# Editing a nanobody against a clostridial HPt domain

The target is an HPt domain-containing protein from Clostridia, and the binder is a 126-residue nanobody.

Target sequence: MLDEEQMEEFRQMSRENLQAKLTELREDYAEMDEQVTFMLRSTGHHIRGVVRKKHERKLKELEELIQTVEKELQIR

Starting nanobody: QVQLVESGGGLVQAGGSLRLSCAASGRPISRYNIGWFRQAQGKEREFVATISSRGGTTYYTNSVKGRFTISRDDATNTVYLQMNSLKPEDTAIYYCAARLNYLSSPSKRADEYDYWGQGTQVTVSS

Computed backbone of the complex, before any changes:
Amino acid sequence: MLDEEQMEEFRQMSRENLQAKLTELREDYAEMDEQVTFMLRSTGHHIRGVVRKKHERKLKELEELIQTVEKELQIR
Amino acid sequence: QVQLVESGGGLVQAGGSLRLSCAASGRPISRYNIGWFRQAQGKEREFVATISSRGGTTYYTNSVKGRFTISRDDATNTVYLQMNSLKPEDTAIYYCAARLNYLSSPSKRADEYDYWGQGTQVTVSS
Repeated sequence: MLDEEQMEEFRQMSRENLQAKLTELREDYAEMDEQVTFMLRSTGHHIRGVVRKKHERKLKELEELIQTVEKELQIR
Repeated sequence: QVQLVESGGGLVQAGGSLRLSCAASGRPISRYNIGWFRQAQGKEREFVATISSRGGTTYYTNSVKGRFTISRDDATNTVYLQMNSLKPEDTAIYYCAARLNYLSSPSKRADEYDYWGQGTQVTVSS
């Protein structure tokens, strides 16, 4: 979830720290996405809707963070 | 995926102390916010304590404040829960849980944690 405190934190980071953060967020996205794939294989594509929606929300949050860090790096 | 194994549980007299350990493998513990949860017989799992991935933020449920201390040692890939002044109502299975640290604050909600250990039993006799 993005808020003004998170935005300000990114603005205070050096370019090097932002790039490291971006790498970290991309790794987190891959890990969360891998979890969804594993769950789908384990349940024959019948995971509960609450669990699926929770993981979709987490992927969306990560996607928004990644985009925010990418934009911050772009404007520097 | 990160794997979590709890240890340090056991039987202890009221007023005693135990230290629980949560050892992580597969991924550095520094990538995760860590929570301790507990479940007493016949009850829902409840939040006990949480610590941010960098150790700067901790939260405790009210019934354990001043008695329990959560800490982390990223060099040994382990999180601890020091439990002092134990009471019979602390009797439960204690679980360590991890969530990725991409958000700034750790969560008190069990459904936000993606990785769970198998638990360790703590029994406090009166």

The site is helical. Initially, the binder's CDR1 faces the target's acidic E27, D28 and E31, while CDR3 extends to basic K54, R57 and K58 and nonpolar L62 and L65. Numbering runs sequentially along each chain, without antibody conventions.

All structures are computed, and binding changes reflect how a model judges each interface, with nothing measured. Each variant is made from, and compared with, the incumbent, the best design so far.

## R27Y/R54Y/E112D

Binder R27 and E112 form salt bridges with target E31 and R57 respectively, and binder R54 grazes target E24. The variant is predicted to bind far more loosely than the incumbent. It cannot be placed reliably, and no single edit can be blamed.

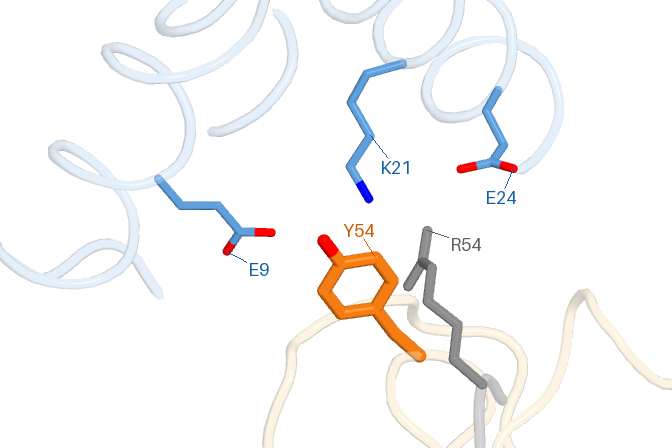
R54Y overlaid on the incumbent's pose near target E9, K21 and E24, with the old side chain gray, the new one orange and target residues blue. Only one of the repeated predictions is pictured each time, with dashes for its possible hydrogen bonds; the text follows the consensus of the predictions, so the two can differ.

## L103N/S104N

In CDR3, L103 brushes target E61, and S104 brushes target Q6 and E9. The modelled interaction is strengthened, and this variant becomes the incumbent. Neither asparagine makes a firm contact, although binder D111 now rests against target K54. The contacts do little to explain the gain.

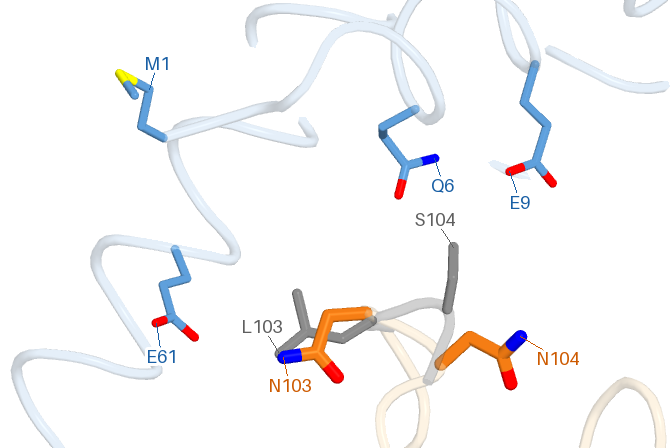
L103N/S104N with target M1, Q6, E9 and E61.

## R27Y/R99D/P106L

Binder R27 pairs with target E31, while R99 and P106 in CDR3 have no consistent partners. Computed binding is tighter, and all three edits are carried forward.

Y27 lies against target E27 and E31 and hydrogen-bonds to D28 and the backbone of E27 and D28. D99 forms a salt bridge with target K58, while L106 stays uninvolved. The ring and the new charge pair plausibly both help, but this variant cannot separate them.

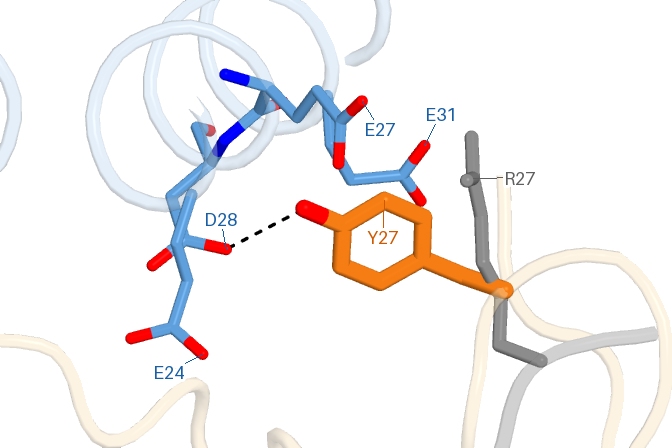
R27Y with target E24, E27, D28 and E31.

## D99G/N103S

Binder D99 pairs with target K58, and N103 skims target E61. Predicted binding comes out much weaker than the incumbent's, with an uncertain placement. Losing the salt bridge is a likely cost, though the serine may contribute.

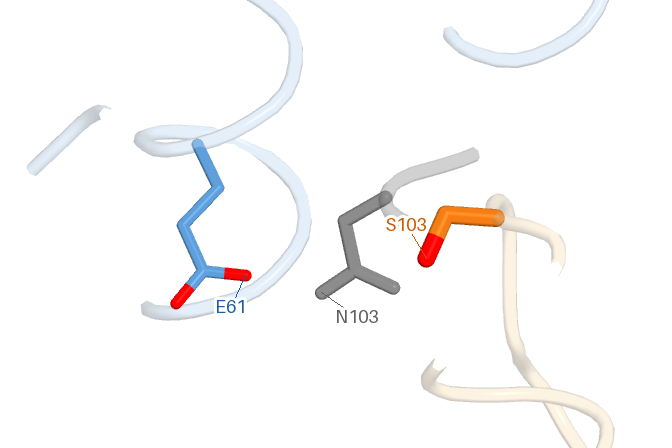
N103S with target E61.

## Y102V

Binder Y102 nestles against target K58, E61 and L62 and hydrogen-bonds to E61. The variant is predicted to be a much looser binder. Valine touches the same three residues but cannot make the hydrogen bond, and binder E112 loses its backbone bond to target K58. Tyrosine's reach and hydroxyl probably both matter.

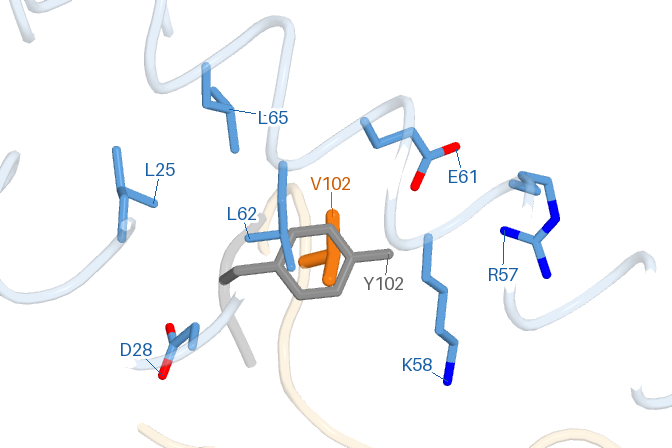
Y102V with target L25, D28, R57, K58, E61, L62 and L65.

## Y27I

Binder Y27 combines ring contacts with hydrogen bonds along the target's acidic stretch. The modelled interaction is greatly weakened, and no dependable arrangement emerges. Isoleucine has neither ring nor hydroxyl, so nonpolar bulk alone seems insufficient.

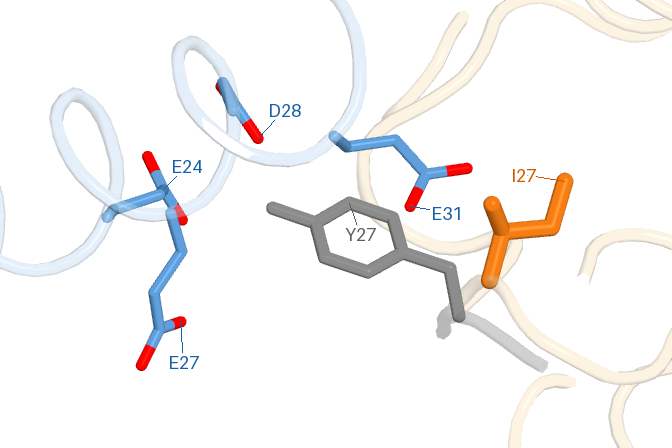
Y27I overlaid on the incumbent's pose near target E24, E27, D28 and E31.

## Y27R/Y102V/E112D

Binder Y27 meets the acidic stretch, Y102 lies against target K58, E61 and L62, and E112 pairs with target R57. Computed binding is weaker.

R27 bridges to target E27, D28 and E31, V102 loses target E61, and the shorter D112 pairs with target K54 instead of R57. The loss is milder than for Y102V alone, so the other edits may partly compensate.

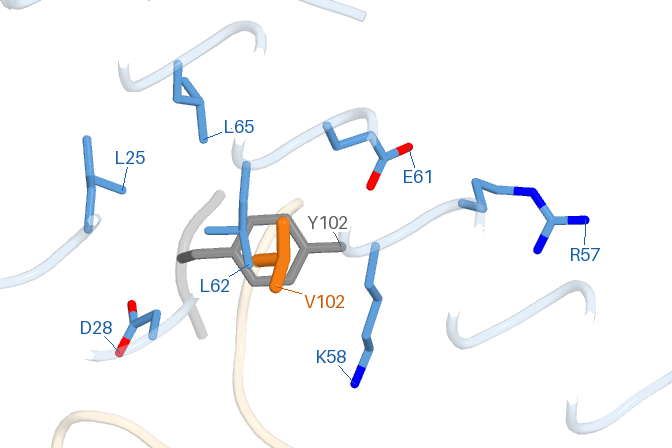
Y102V with target L25, D28, R57, K58, E61, L62 and L65.

## Y113R/D114Y

Binder Y113 grazes target K54, while D114 bridges to target K54 and K58 and hydrogen-bonds to H55. Predicted binding comes out far weaker, with no trustworthy pose. Removing an acid and adding a base beside two lysines probably spoils the charge match.

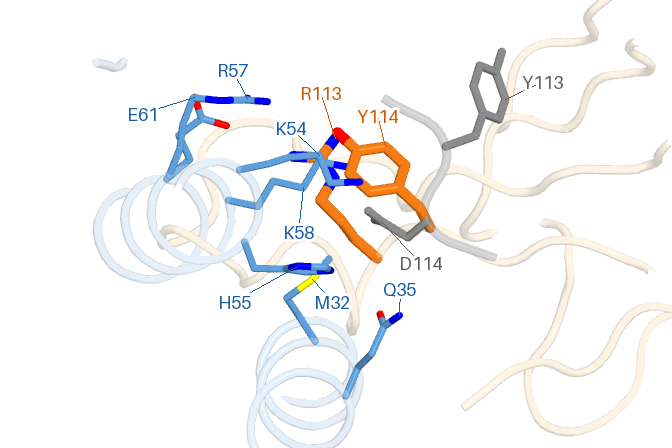
Y113R/D114Y overlaid on the incumbent's pose near target Q35, K54, H55, R57 and K58.

## Y32A/N104T/Y115N

Binder Y32 and N104 lightly touch target E31 and E9 respectively. Y115 hydrogen-bonds to target E31 and Q35 and leans on Q35. The variant is predicted to bind much more loosely, and its position is unresolved. Losing two rings may matter, but so may the threonine.

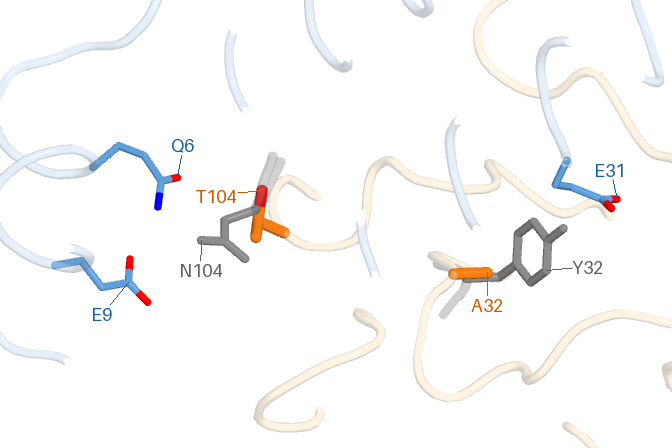
Y32A/N104T overlaid on the incumbent's pose near target Q6, E9 and E31.

## N104Y

Binder N104 only skims target E9. The modelled interaction is sharply weakened, and the nanobody has no reliable placement. So slight a contact does not explain this, though a large ring may crowd the site or reshape the loop.

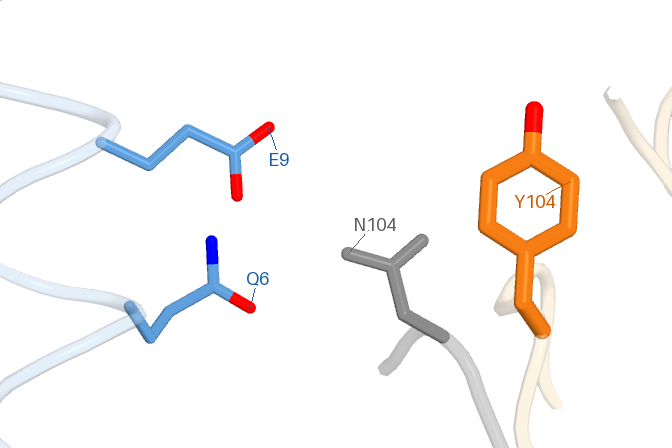
N104Y overlaid on the incumbent's pose near target Q6 and E9.

## Y115F

Binder Y115 hydrogen-bonds to target E31 and Q35 and rests against Q35. Computed binding is essentially unaltered, and the incumbent stays. Phenylalanine keeps the Q35 packing without either hydrogen bond, suggesting that this hydroxyl is dispensable.

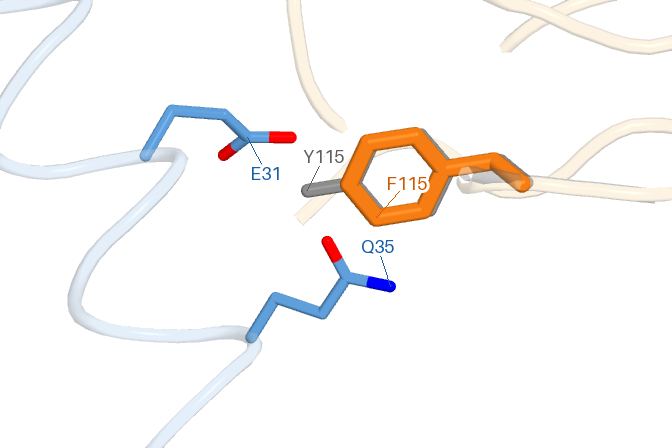
Y115F with target E31 and Q35.

## E112W

Binder E112 has a salt bridge to target R57 and a backbone hydrogen bond to K58. Predicted binding comes out far weaker, and the pose is uncertain. A bulky, neutral ring probably suits this basic patch poorly.

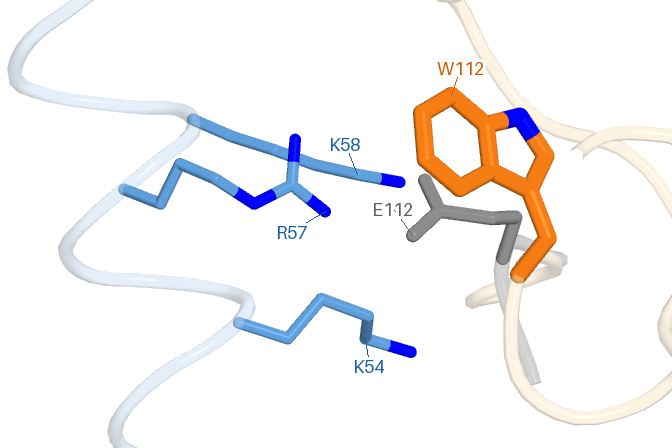
E112W overlaid on the incumbent's pose near target K54, R57 and K58.

## Y27S/D111E/Y115N

Binder Y27 covers target E27 and E31, D111 makes a backbone hydrogen bond with target K54, and Y115 meets target E31 and Q35. The variant is predicted to be a far looser binder and cannot be positioned with confidence. Losing Y27 is a plausible cause, given Y27I, but it is not isolated here.

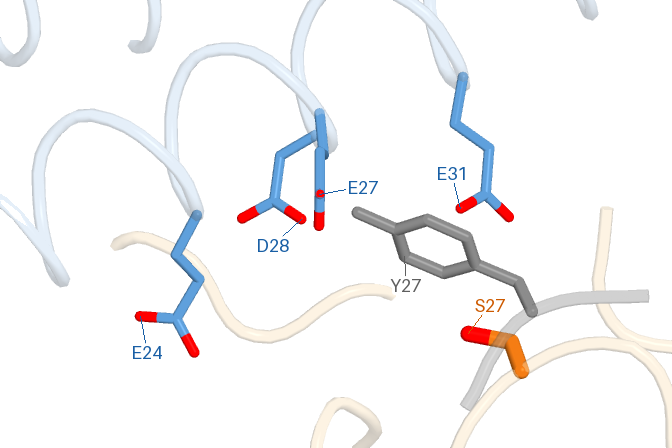
Y27S with target E24, E27, D28 and E31.

## N101A

Binder N101, in CDR3, has no lasting contact with the target. The modelled interaction is strengthened, and this variant becomes the incumbent.

Alanine merely brushes target D28, but the nanobody settles differently. Binder Y27 trades hydrogen bonds with target E27 and D28 for one with E31, and binder R31 gains a salt bridge to E31. In this pose binder R54 and N103 are also firmly engaged. The smaller side chain probably acts indirectly, by permitting the new fit.

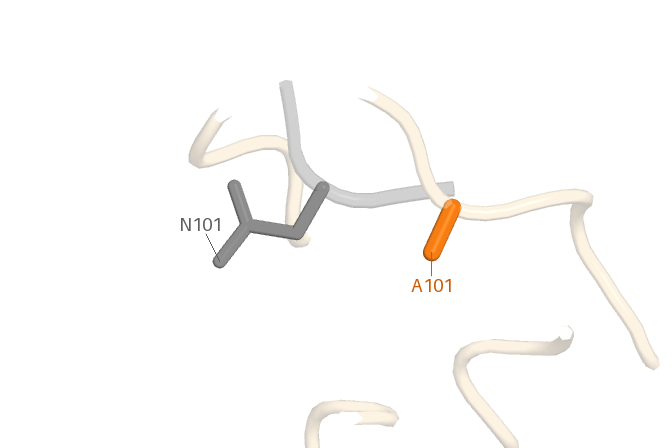
N101A, with no target residue close enough to be drawn.

## L100W

Binder L100 sits against target E31, M32 and Q35. Computed binding is much weaker. Tryptophan keeps E31 and M32 but loses Q35, while binder Y27 loses target E31 and Y102 loses target M32. Despite new contacts elsewhere, the large ring appears to displace its neighbours.

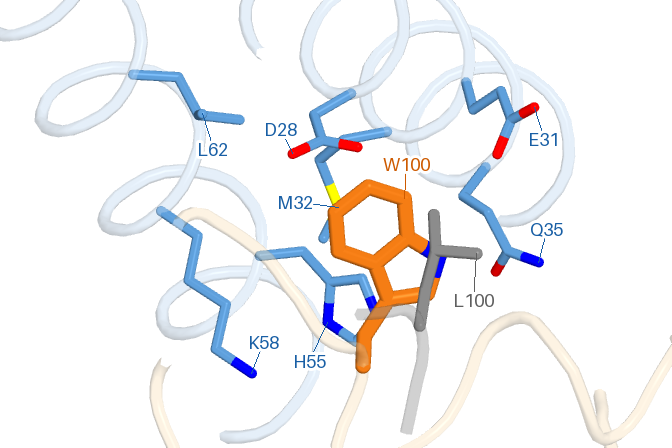
L100W with target D28, E31, M32, Q35 and K58.

## R54Y/N103H

Binder R54, in CDR2, bridges to target E24 and D28. N103 hydrogen-bonds to target Q6, makes a backbone bond with D28, and lies against L25 and L65. Predicted binding comes out far weaker.

The nanobody moves, leaving Y54 without a regular partner and H103 only grazing target E61. Both sets of contacts disappear, so either edit could be responsible.

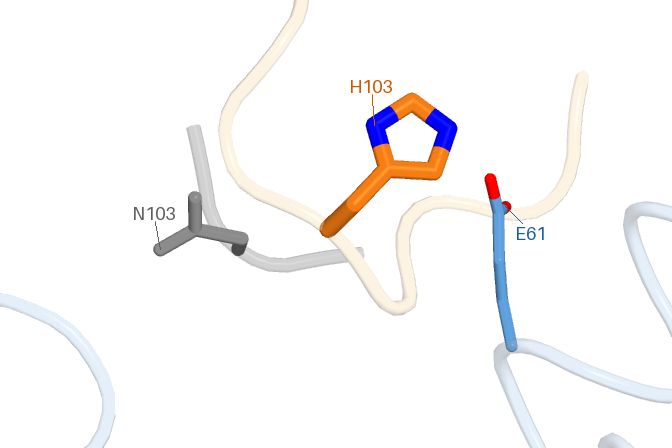
N103H near target E61, with the old binder overlaid on the new pose.

## D99R

Binder D99 forms a salt bridge with target K58, and this edit restores the starting arginine. The variant is predicted to bind much more loosely. R99 puts a positive charge beside that lysine, and the binder repositions, with Y27 and R31 losing contacts to target E31. Repulsion replacing attraction is the likely reason.

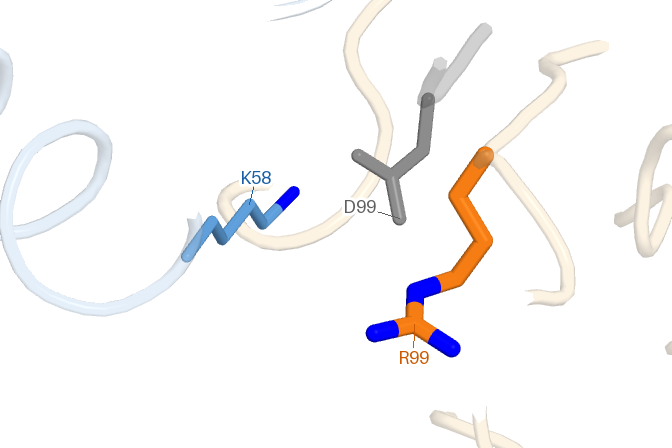
D99R with target K58.

## N103G/Y113D

Binder N103 contacts target Q6, L25, D28 and L65, while Y113 skims target K54. The modelled interaction is greatly weakened, with no dependable pose. Glycine removes a well-connected side chain and may loosen the loop, although Y113D could share the blame.

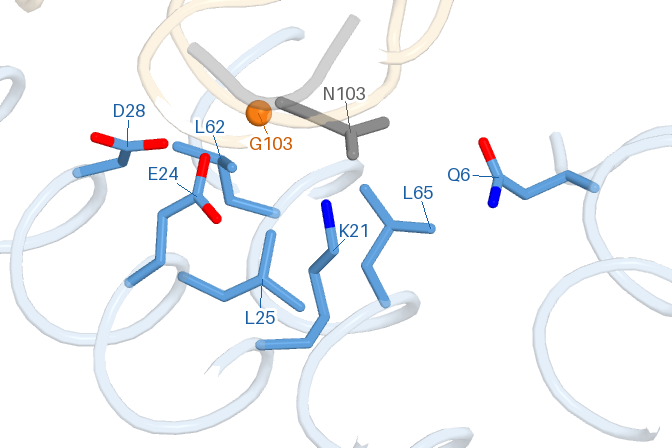
N103G with target Q6, L25, D28, L62 and L65.

## N104S

Binder N104 lightly touches target Q6, E9 and K21, and serine is the starting residue here. Computed binding is far weaker. S104 holds no consistent contact, the nanobody shifts, and neighbouring N103 loses target Q6 and L25. Asparagine may support the local loop shape, which would also fit the N104Y result.

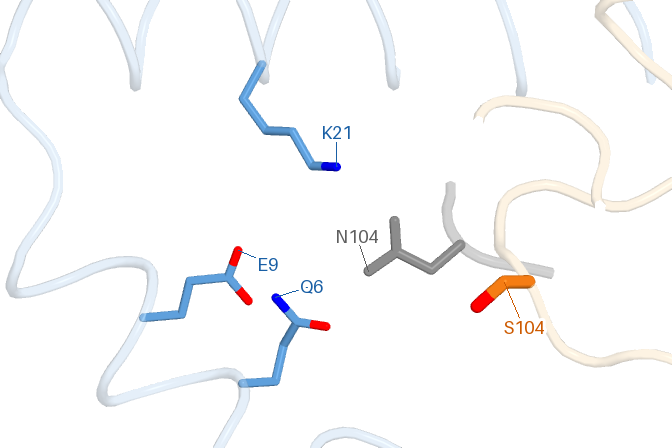
N104S with target Q6, E9 and K21.

## What this target wants from a binder

The best design is the N101A variant, carrying R27Y/R99D/N101A/L103N/S104N/P106L. Its interface is modelled with confidence, and it is predicted to bind far better than the starting nanobody.

Final sequence: QVQLVESGGGLVQAGGSLRLSCAASGYPISRYNIGWFRQAQGKEREFVATISSRGGTTYYTNSVKGRFTISRDDATNTVYLQMNSLKPEDTAIYYCAADLAYNNSLSKRADEYDYWGQGTQVTVSS

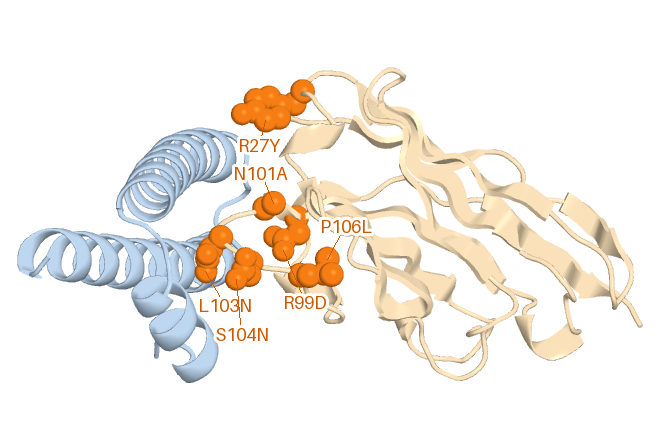
The final complex, with the target pale blue, the binder pale orange and side chains that differ from the start as orange spheres.

The predictions favor matching charge on both sides of the site. Binder R31 and R54 meet the target's acidic E24, D28 and E31, while binder D99, E112 and D114 meet its basic K54, R57 and K58. Single edits support the acids at 99 and 112 most directly.

Between these patches, the predictions favor tyrosine at binder position 27 against target E31, leucine at 100 against target M32 and Q35, and tyrosine at 102 to cover target L62 and bond to E61. They also favor a small alanine at 101 and asparagines at 103 and 104, the first reaching target Q6, L25 and L65 and the second apparently supporting it. Position 115 tolerates phenylalanine, and L106 has no demonstrated role.

The computed results argue against a positive charge at binder position 99, tryptophan at 100 or 112, isoleucine at 27, valine at 102, and tyrosine or serine at 104. Even positions with little direct contact deserve care, because they can alter how the whole nanobody sits.